Designing a nanobody against a Mycoplasmatota sigma factor

The starting design is a nanobody that sits against a mostly helical surface of an RNA polymerase sigma factor from Mycoplasmatota. All structures and binding effects described here are predicted by computer, not measured in a laboratory.

Target sequence: MILDKHQIEQLKNRNEALFETIYEETKRGVYSMIFSIVKDHAQSEDLMQDVYMRMLIKIDQYKVGTNFKNWLLQIAKNQAIDAYRRDKKFQHMDDETIHHMESSRDENPEEEDQFNRMLSVLDDLEKTIVILKVVDDMSHKDIAKIVNKPLGTVLWLYQRALNKLKAYQGDVS

Starting nanobody: EVQLVESGGGLVQTGDSLRLSCAASGSIFQLGNYAWFRQAPGKQRELVARVRFTGSIDYADFAKVRFTISRDTAKQTVYLQMSSLRPEDTAVYYCAVSQGRFSYWGQGTQVTVSS

Folding the sequences together gives this model.
Amino acid sequence: MILDKHQIEQLKNRNEALFETIYEETKRGVYSMIFSIVKDHAQSEDLMQDVYMRMLIKIDQYKVGTNFKNWLLQIAKNQAIDAYRRDKKFQHMDDETIHHMESSRDENPEEEDQFNRMLSVLDDLEKTIVILKVVDDMSHKDIAKIVNKPLGTVLWLYQRALNKLKAYQGDVS
Amino acid sequence: EVQLVESGGGLVQTGDSLRLSCAASGSIFQLGNYAWFRQAPGKQRELVARVRFTGSIDYADFAKVRFTISRDTAKQTVYLQMSSLRPEDTAVYYCAVSQGRFSYWGQGTQVTVSS
Repeated sequence: MILDKHQIEQLKNRNEALFETIYEETKRGVYSMIFSIVKDHAQSEDLMQDVYMRMLIKIDQYKVGTNFKNWLLQIAKNQAIDAYRRDKKFQHMDDETIHHMESSRDENPEEEDQFNRMLSVLDDLEKTIVILKVVDDMSHKDIAKIVNKPLGTVLWLYQRALNKLKAYQGDVS
Repeated sequence: EVQLVESGGGLVQTGDSLRLSCAASGSIFQLGNYAWFRQAPGKQRELVARVRFTGSIDYADFAKVRFTISRDTAKQTVYLQMSSLRPEDTAVYYCAVSQGRFSYWGQGTQVTVSS
């Protein structure tokens, strides 16, 4: 994904349609990056908002013509590391008196897809690499930069992830 | 910089339904974590329902069956559909939005449920 100058101006002017397009194309990679670091679903959902808010605030720092997904994932990584260092438990919306509140309703079972269930057999880094490669169409070289691992390590983890997915699909032989 | 305006409150009878609306302005609507809170006279403000940026929804126990939170991006509006209203639901209902560590609140709308 590459943004041009017109798209950057649209984001500055709060264009909802462009924002939705960016969110839908990046949300899985952003969430997976955050979760691989903080390892908490509720904190990861709150950090998702922080990432996209910072995307809008820092949009002038995006270099036109470069990979926008990589730029956004670096923001996501930085936000997740900062949250992890300060406190493993991210503060919720300002209602400290709600003790009986249930988690998200039904974990959205109608929205849960087969792809996400297959990914559950992977460890967090493997899942992030697979999502960035398969969903976000990133090169292994770019993935290595963003996850801060040598290219050889990323290639090995990707292959290991594929082997785990193959085993999950059927082990009848 | 977010502004929230609640509407739809009023006086209703036990068993009635009522839909509250919260019109939002000032930022990208889809980005916000929206919630409804209520405060009865002499009681603390309590969460009724929340819809997060990601689409996750949480309800207080008393609201799970009778109330539904939703949002409409095209109208930039958050709704609270309340059914089977009871006198104990009488309160000022507030819309709130969270952006980072900041919270923004509406002025509230009165819901009164008579016997």

Residues are numbered sequentially along each chain, without an antibody numbering scheme. The binder's CDR1 loop, through Ile28, Gln30 and Leu31, covers a largely hydrophobic patch that includes target Phe19, Tyr52, Met53 and Leu56. In CDR2, Phe53 rests against the same patch, while Arg52 and Thr54 meet an acidic edge formed by target Glu45 and Asp46. The backbones of CDR1 and CDR3 hydrogen-bond to target Gln49, and several binder residues, mostly in the framework, touch a separate stretch from target Ile98 to Glu102. Each design makes one mutation in the current lead, the best sequence so far, and is compared with it.

We begin with Ala96Val, at the base of the binder's CDR3, where alanine has no steady contact with the target. The design ranks about level with the start and is set aside. Valine makes no steady contact either, so its extra bulk seems to have little to act on. Elsewhere, binder Leu47 loses target Ile98 and binder Phe53 loses target Phe19, without evident cost.

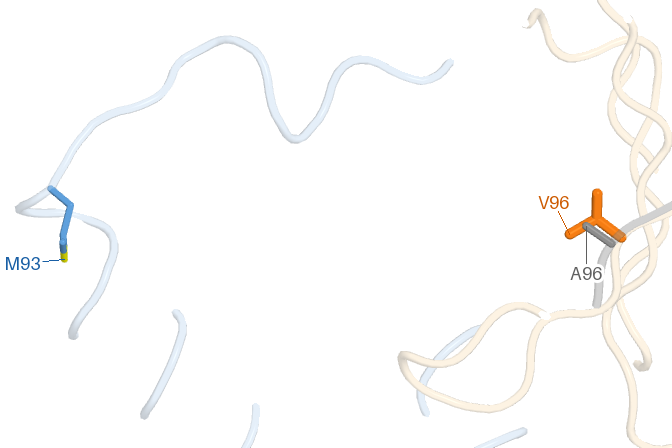
Ala96Val near target Met93, with the old side chain in gray, the new one in orange and target residues in blue. Only one of the repeated predictions is pictured each time, with dashes for its possible hydrogen bonds; the text counts only contacts that most of the models share.

Arg50Phe replaces a CDR2 arginine that only grazes target Met93. This mutation is predicted to diminish binding sharply. No reliable pose emerges, so there are no new contacts to read. The arginine may help shape the binder's own surface in a way that a rigid, uncharged ring cannot.

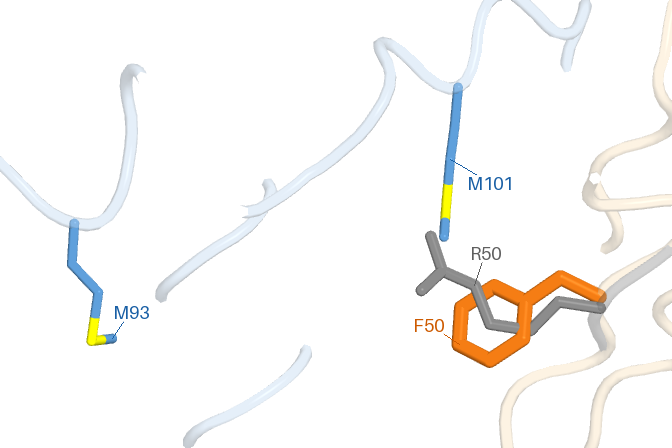
Arg50Phe, shown with target Met93 and Met101.

In CDR1, Gln30 lies against target Phe19 and Glu20, and the next design is Gln30Phe. Predicted binding is essentially unchanged, and glutamine stays. The ring touches target Arg14, Glu16 and Phe19, and binder Thr54 gains target Tyr23. However, binder Ile28 loses target Phe19, binder Leu47 loses target Ile98, and the backbone of binder Phe29 no longer bonds to target Glu16. The gains and losses plausibly cancel.

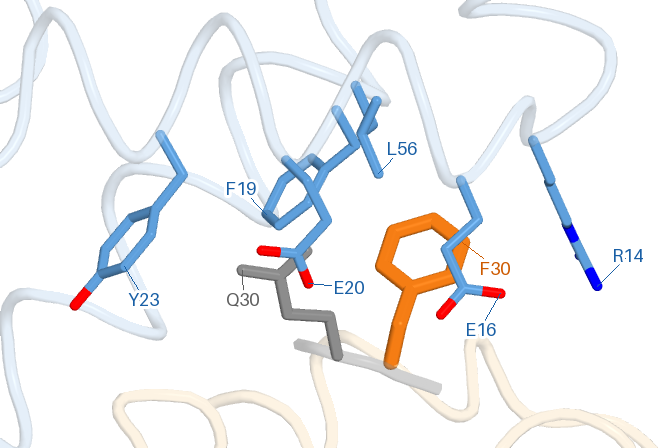
Gln30Phe among target Arg14, Glu16, Phe19, Glu20, Tyr23 and Leu56.

Ser103Ala removes a hydroxyl from a CDR3 residue with no lasting target contact. The ranking hardly moves, and the mutation is not kept. Alanine also stays clear of the target, which suggests that the hydroxyl contributes little.

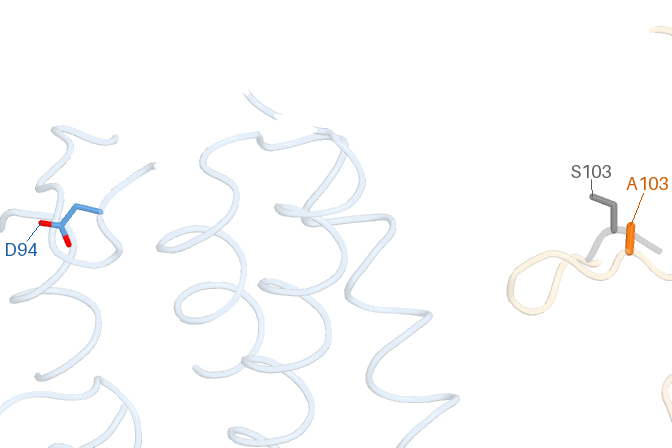
Ser103Ala, shown with target Asp94.

Back in CDR1, Ser27 just brushes target Glu16, and Ser27Thr adds a methyl group to it. The design ranks lower, and its placement on the target is uncertain. Threonine branches close to the backbone and may restrict the loop's shape, though no contact confirms this.

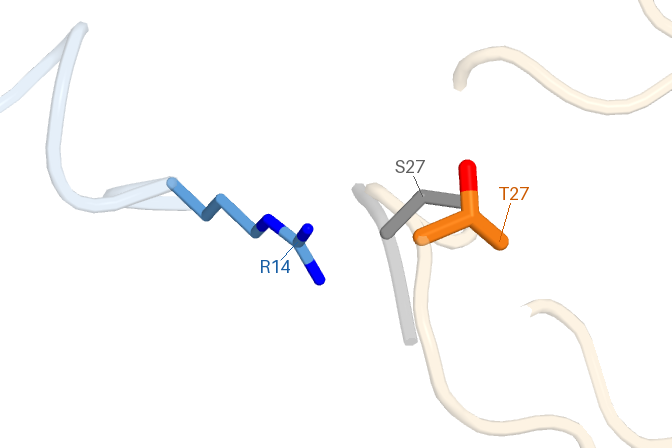
Ser27Thr, shown with target Arg14.

Asn33Leu changes a CDR1 residue in marginal contact with target Asp46 and Gln49. Predicted binding is greatly diminished, and the complex has no dependable pose. Leucine is close to asparagine in size but cannot hydrogen-bond through its side chain, so it may be a poor neighbor for these polar residues.

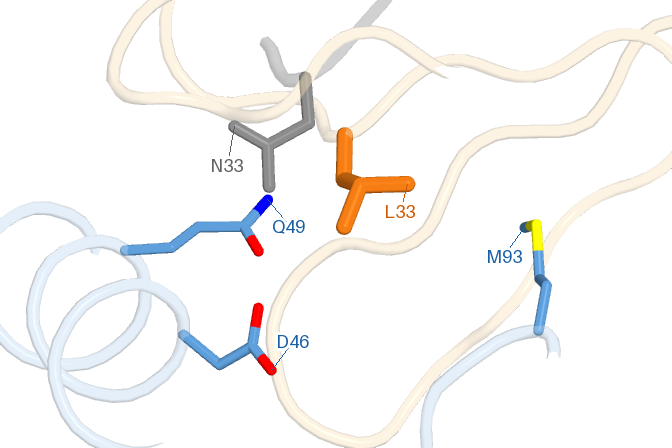
Asn33Leu beside target Asp46, Gln49 and Met93.

Leu31Asn makes the opposite exchange. The binder's leucine nestles against target Gln49, Tyr52 and Met53, and its backbone hydrogen-bonds to Gln49. This design ranks far lower, with no convincing placement. The likely reason is that a polar amide is costly to bury where leucine supplies a hydrophobic surface.

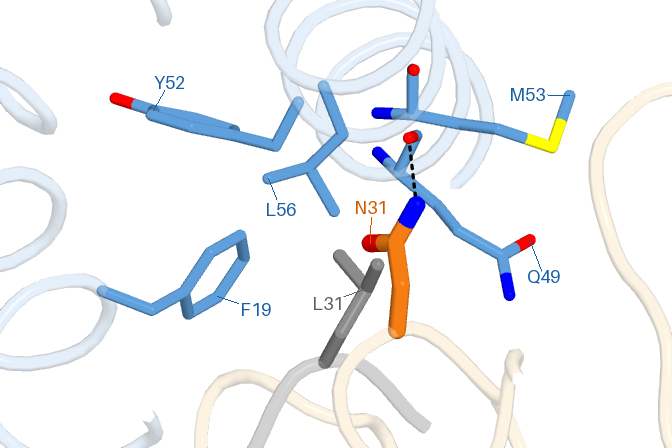
Leu31Asn among target Phe19, Gln49, Tyr52, Met53 and Leu56.

Gly26, at the start of CDR1, has no steady target contact in the starting design. Gly26Asp is predicted to diminish binding, and the starting design remains the current lead. The pose is too uncertain to explain the loss. One possibility is that a negative charge is unwelcome near a surface carrying target Glu16 and Glu20, even with target Arg14 close by.

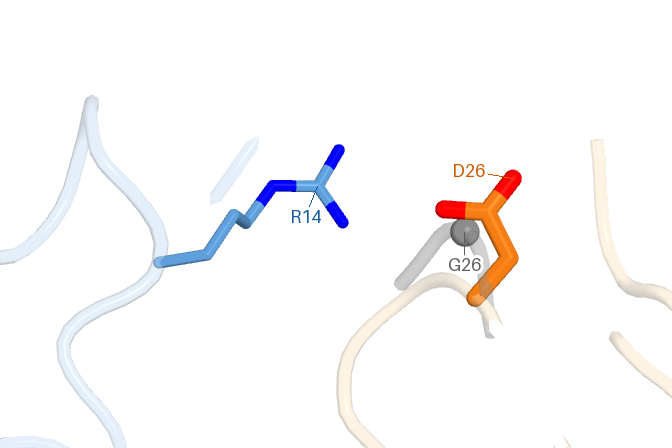
Gly26Asp near target Arg14.

Gln99Met alters a CDR3 residue that leans on target Met53. The design ranks higher and becomes the current lead. The new methionine only lightly touches target Gln49 and Met53, and binder Leu47 loses target Ile98, so the contacts do not account for the gain. A nonpolar side chain may simply suit the neighborhood of target Met53 better than an amide does.

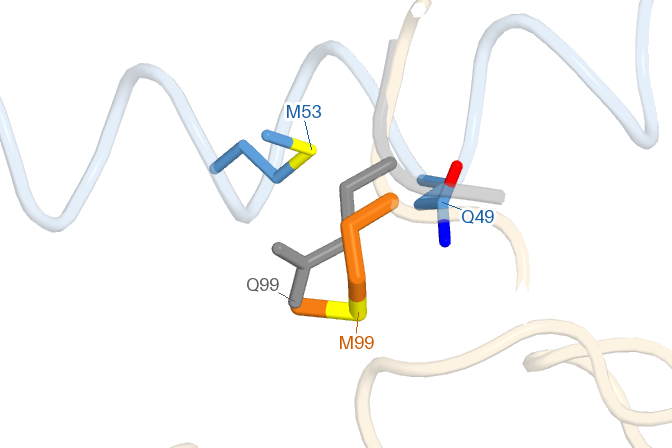
Gln99Met beside target Gln49 and Met53.

Next door, binder Ser98 hydrogen-bonds to target Gln49 through its backbone. Ser98Phe is predicted to boost binding, so the current lead now carries both Phe98 and Met99. The backbone bond persists, and the ring adds no target contact. Any benefit is probably indirect, perhaps from packing within the binder that steadies CDR3.

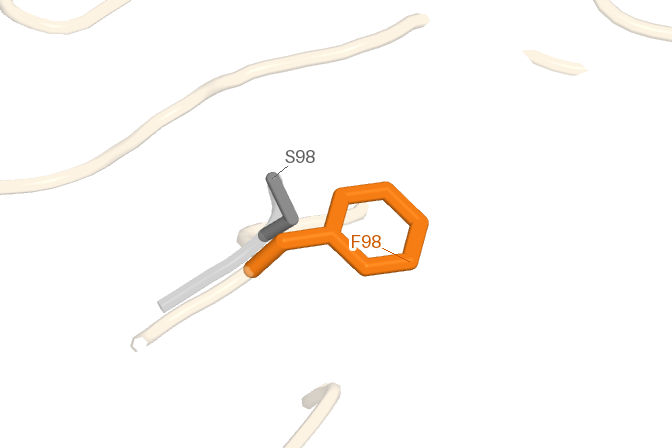
Ser98Phe, with no target residue near enough to be drawn.

Gly100Tyr puts a large ring on another CDR3 residue whose backbone bonds to target Gln49. The design ranks far below the current lead. Tyrosine keeps that bond and touches target Asp50, but the whole binder shifts. Its Arg101 now meets target Val135 and forms a salt bridge with target Asp136, and its Phe102 reaches target Thr128. Meanwhile, binder Arg52 loses its salt bridge to target Asp46, and binder Met99 leaves target Met53. The original pose apparently has no room for the ring, and the new contacts do not repay the disruption.

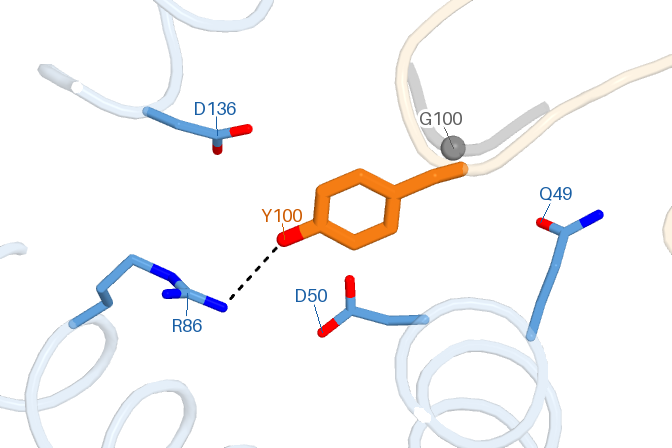
Gly100Tyr, with the old binder laid onto the new pose and target Gln49, Asp50, Arg86 and Asp136 drawn.

In CDR1, Phe29 contacts the target through a backbone hydrogen bond to Glu16. Phe29Ser is predicted to diminish binding severely. Serine makes no steady contact, and although binder Gln30 gains target Glu16, binder Ile28 and Phe53 both lose target Phe19, and binder Met99 loses target Met53. Such widespread losses suggest that the ring braces the loop from within. A side chain can matter even when only its backbone touches the target.

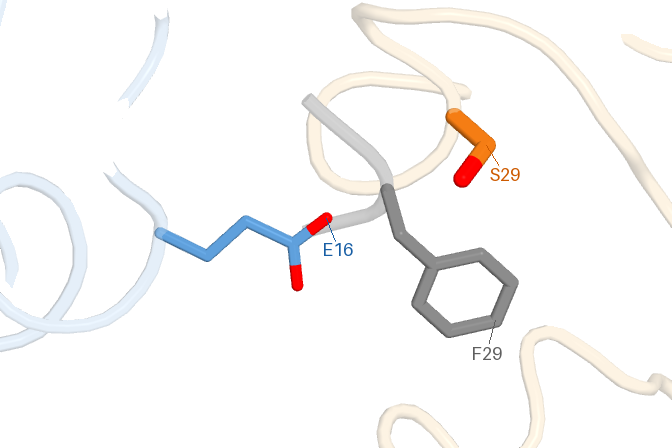
Phe29Ser beside target Glu16.

Ile28Val shortens a CDR1 side chain that touches target Arg14, Glu16, Phe19 and Leu56. The design ranks lower and is dropped. Valine keeps target Arg14 and Phe19 but loses Glu16 and Leu56, so isoleucine's extra carbon probably helps fill this part of the patch.

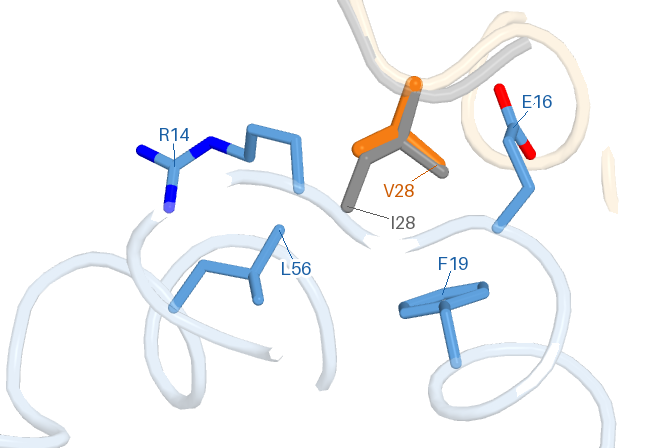
Ile28Val among target Arg14, Glu16, Phe19 and Leu56.

Phe98His returns to CDR3, where the phenylalanine's backbone bonds to target Gln49. Predicted binding is diminished, and phenylalanine stays. Histidine makes the same bond, just as serine does, so target contacts do not distinguish them. Since phenylalanine outranks both polar residues, a large hydrophobic side chain may be what best supports the loop.

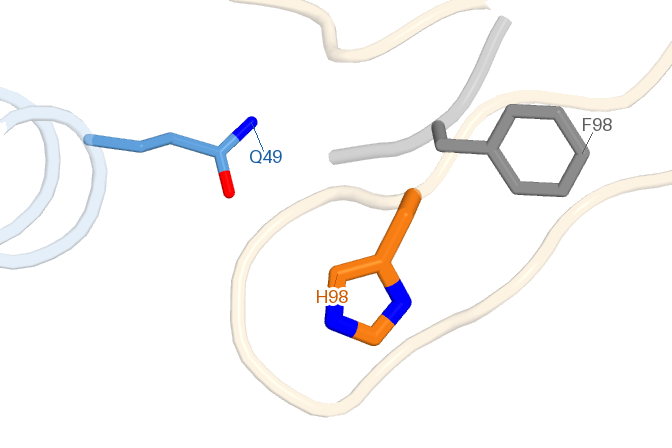
Phe98His, shown with target Gln49.

Gln30Met revisits the CDR1 glutamine that lies on target Phe19 and Glu20. This design ranks higher, and Met30 joins Phe98 and Met99 in the current lead. Methionine keeps both contacts, extends to target Tyr23 and gains a backbone hydrogen bond to target Glu16. Because phenylalanine brings no gain here, albeit in an earlier lead, hydrophobicity alone seems insufficient. A flexible, unbranched chain can probably follow the target's aromatic surface without displacing its neighbors.

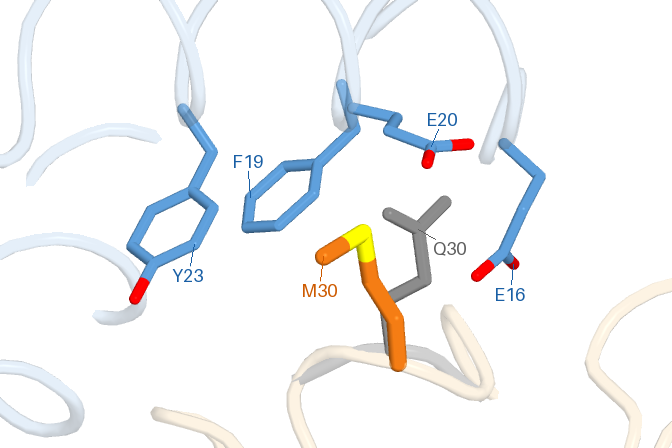
Gln30Met against target Glu16, Phe19, Glu20 and Tyr23.

In the current lead, the backbone of binder Gly26 hydrogen-bonds to target Arg14. Gly26Tyr leaves predicted binding about where it is and is not adopted. Tyrosine has no steady contact, binder Ser27 picks up target Arg14, and binder Ile28 loses target Leu56. The position evidently tolerates bulk, so the earlier loss with aspartate is unlikely to be a matter of size alone.

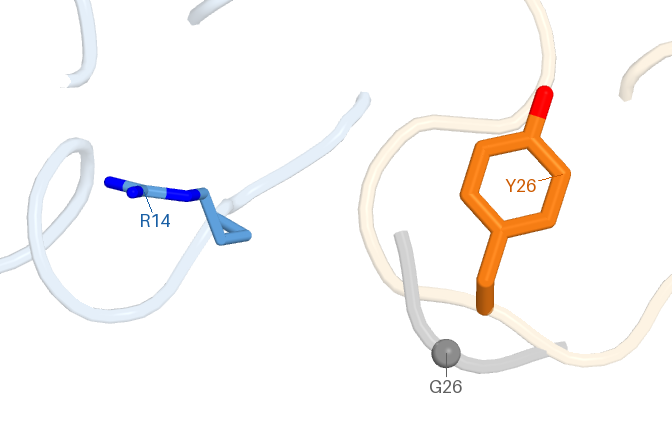
Gly26Tyr near target Arg14.

The best design overall carries Gln30Met, Ser98Phe and Gln99Met. It ranks far higher than the start, and its interface is predicted with confidence.

Final nanobody: EVQLVESGGGLVQTGDSLRLSCAASGSIFMLGNYAWFRQAPGKQRELVARVRFTGSIDYADFAKVRFTISRDTAKQTVYLQMSSLRPEDTAVYYCAVFMGRFSYWGQGTQVTVSS

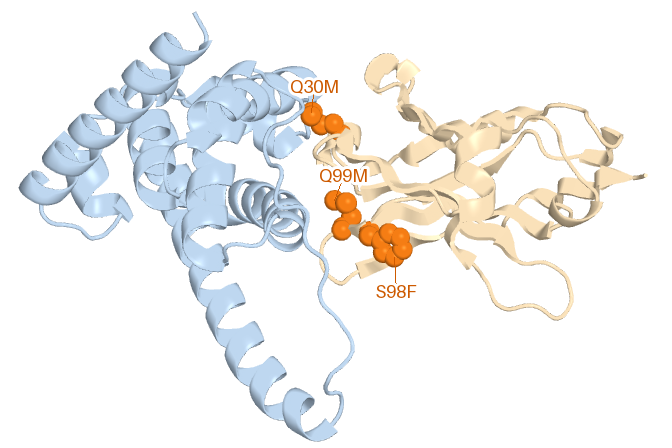
The final complex, with the target in pale blue, the binder in pale orange and the side chains that differ from the start as orange spheres.

For this target, the predictions favor hydrophobic cover over the patch formed by its Phe19, Tyr23, Met48, Tyr52, Met53 and Leu56. The binder provides this with isoleucine at 28, flexible methionine at 30, leucine at 31, phenylalanine at 53 and methionine at 99. Phenylalanines at binder positions 29 and 98 are also favored, probably as internal supports for the loops.

Polar contacts frame the patch. The binder's backbone bonds to target Gln49 at positions 31, 98 and 100, to target Glu16 at 29 and 30, and to target Arg14 at 26. Binder Arg52 forms salt bridges with target Glu45 and Asp46, and binder Thr54 hydrogen-bonds to target Glu45. These CDR2 residues and Phe53 are never mutated, so their importance is inferred from the modelled structure. The early contacts with target Ile98 to Glu102 are absent from the final interface and appear dispensable.

The predictions argue against shortening the binder's Ile28, putting polar side chains at its positions 29, 31 or 98, and crowding its Gly100 with a large ring. They also disfavor aspartate at 26, threonine at 27, leucine at 33 and phenylalanine at 50, all binder positions where sparse target contact does not mean that the residue is free to change.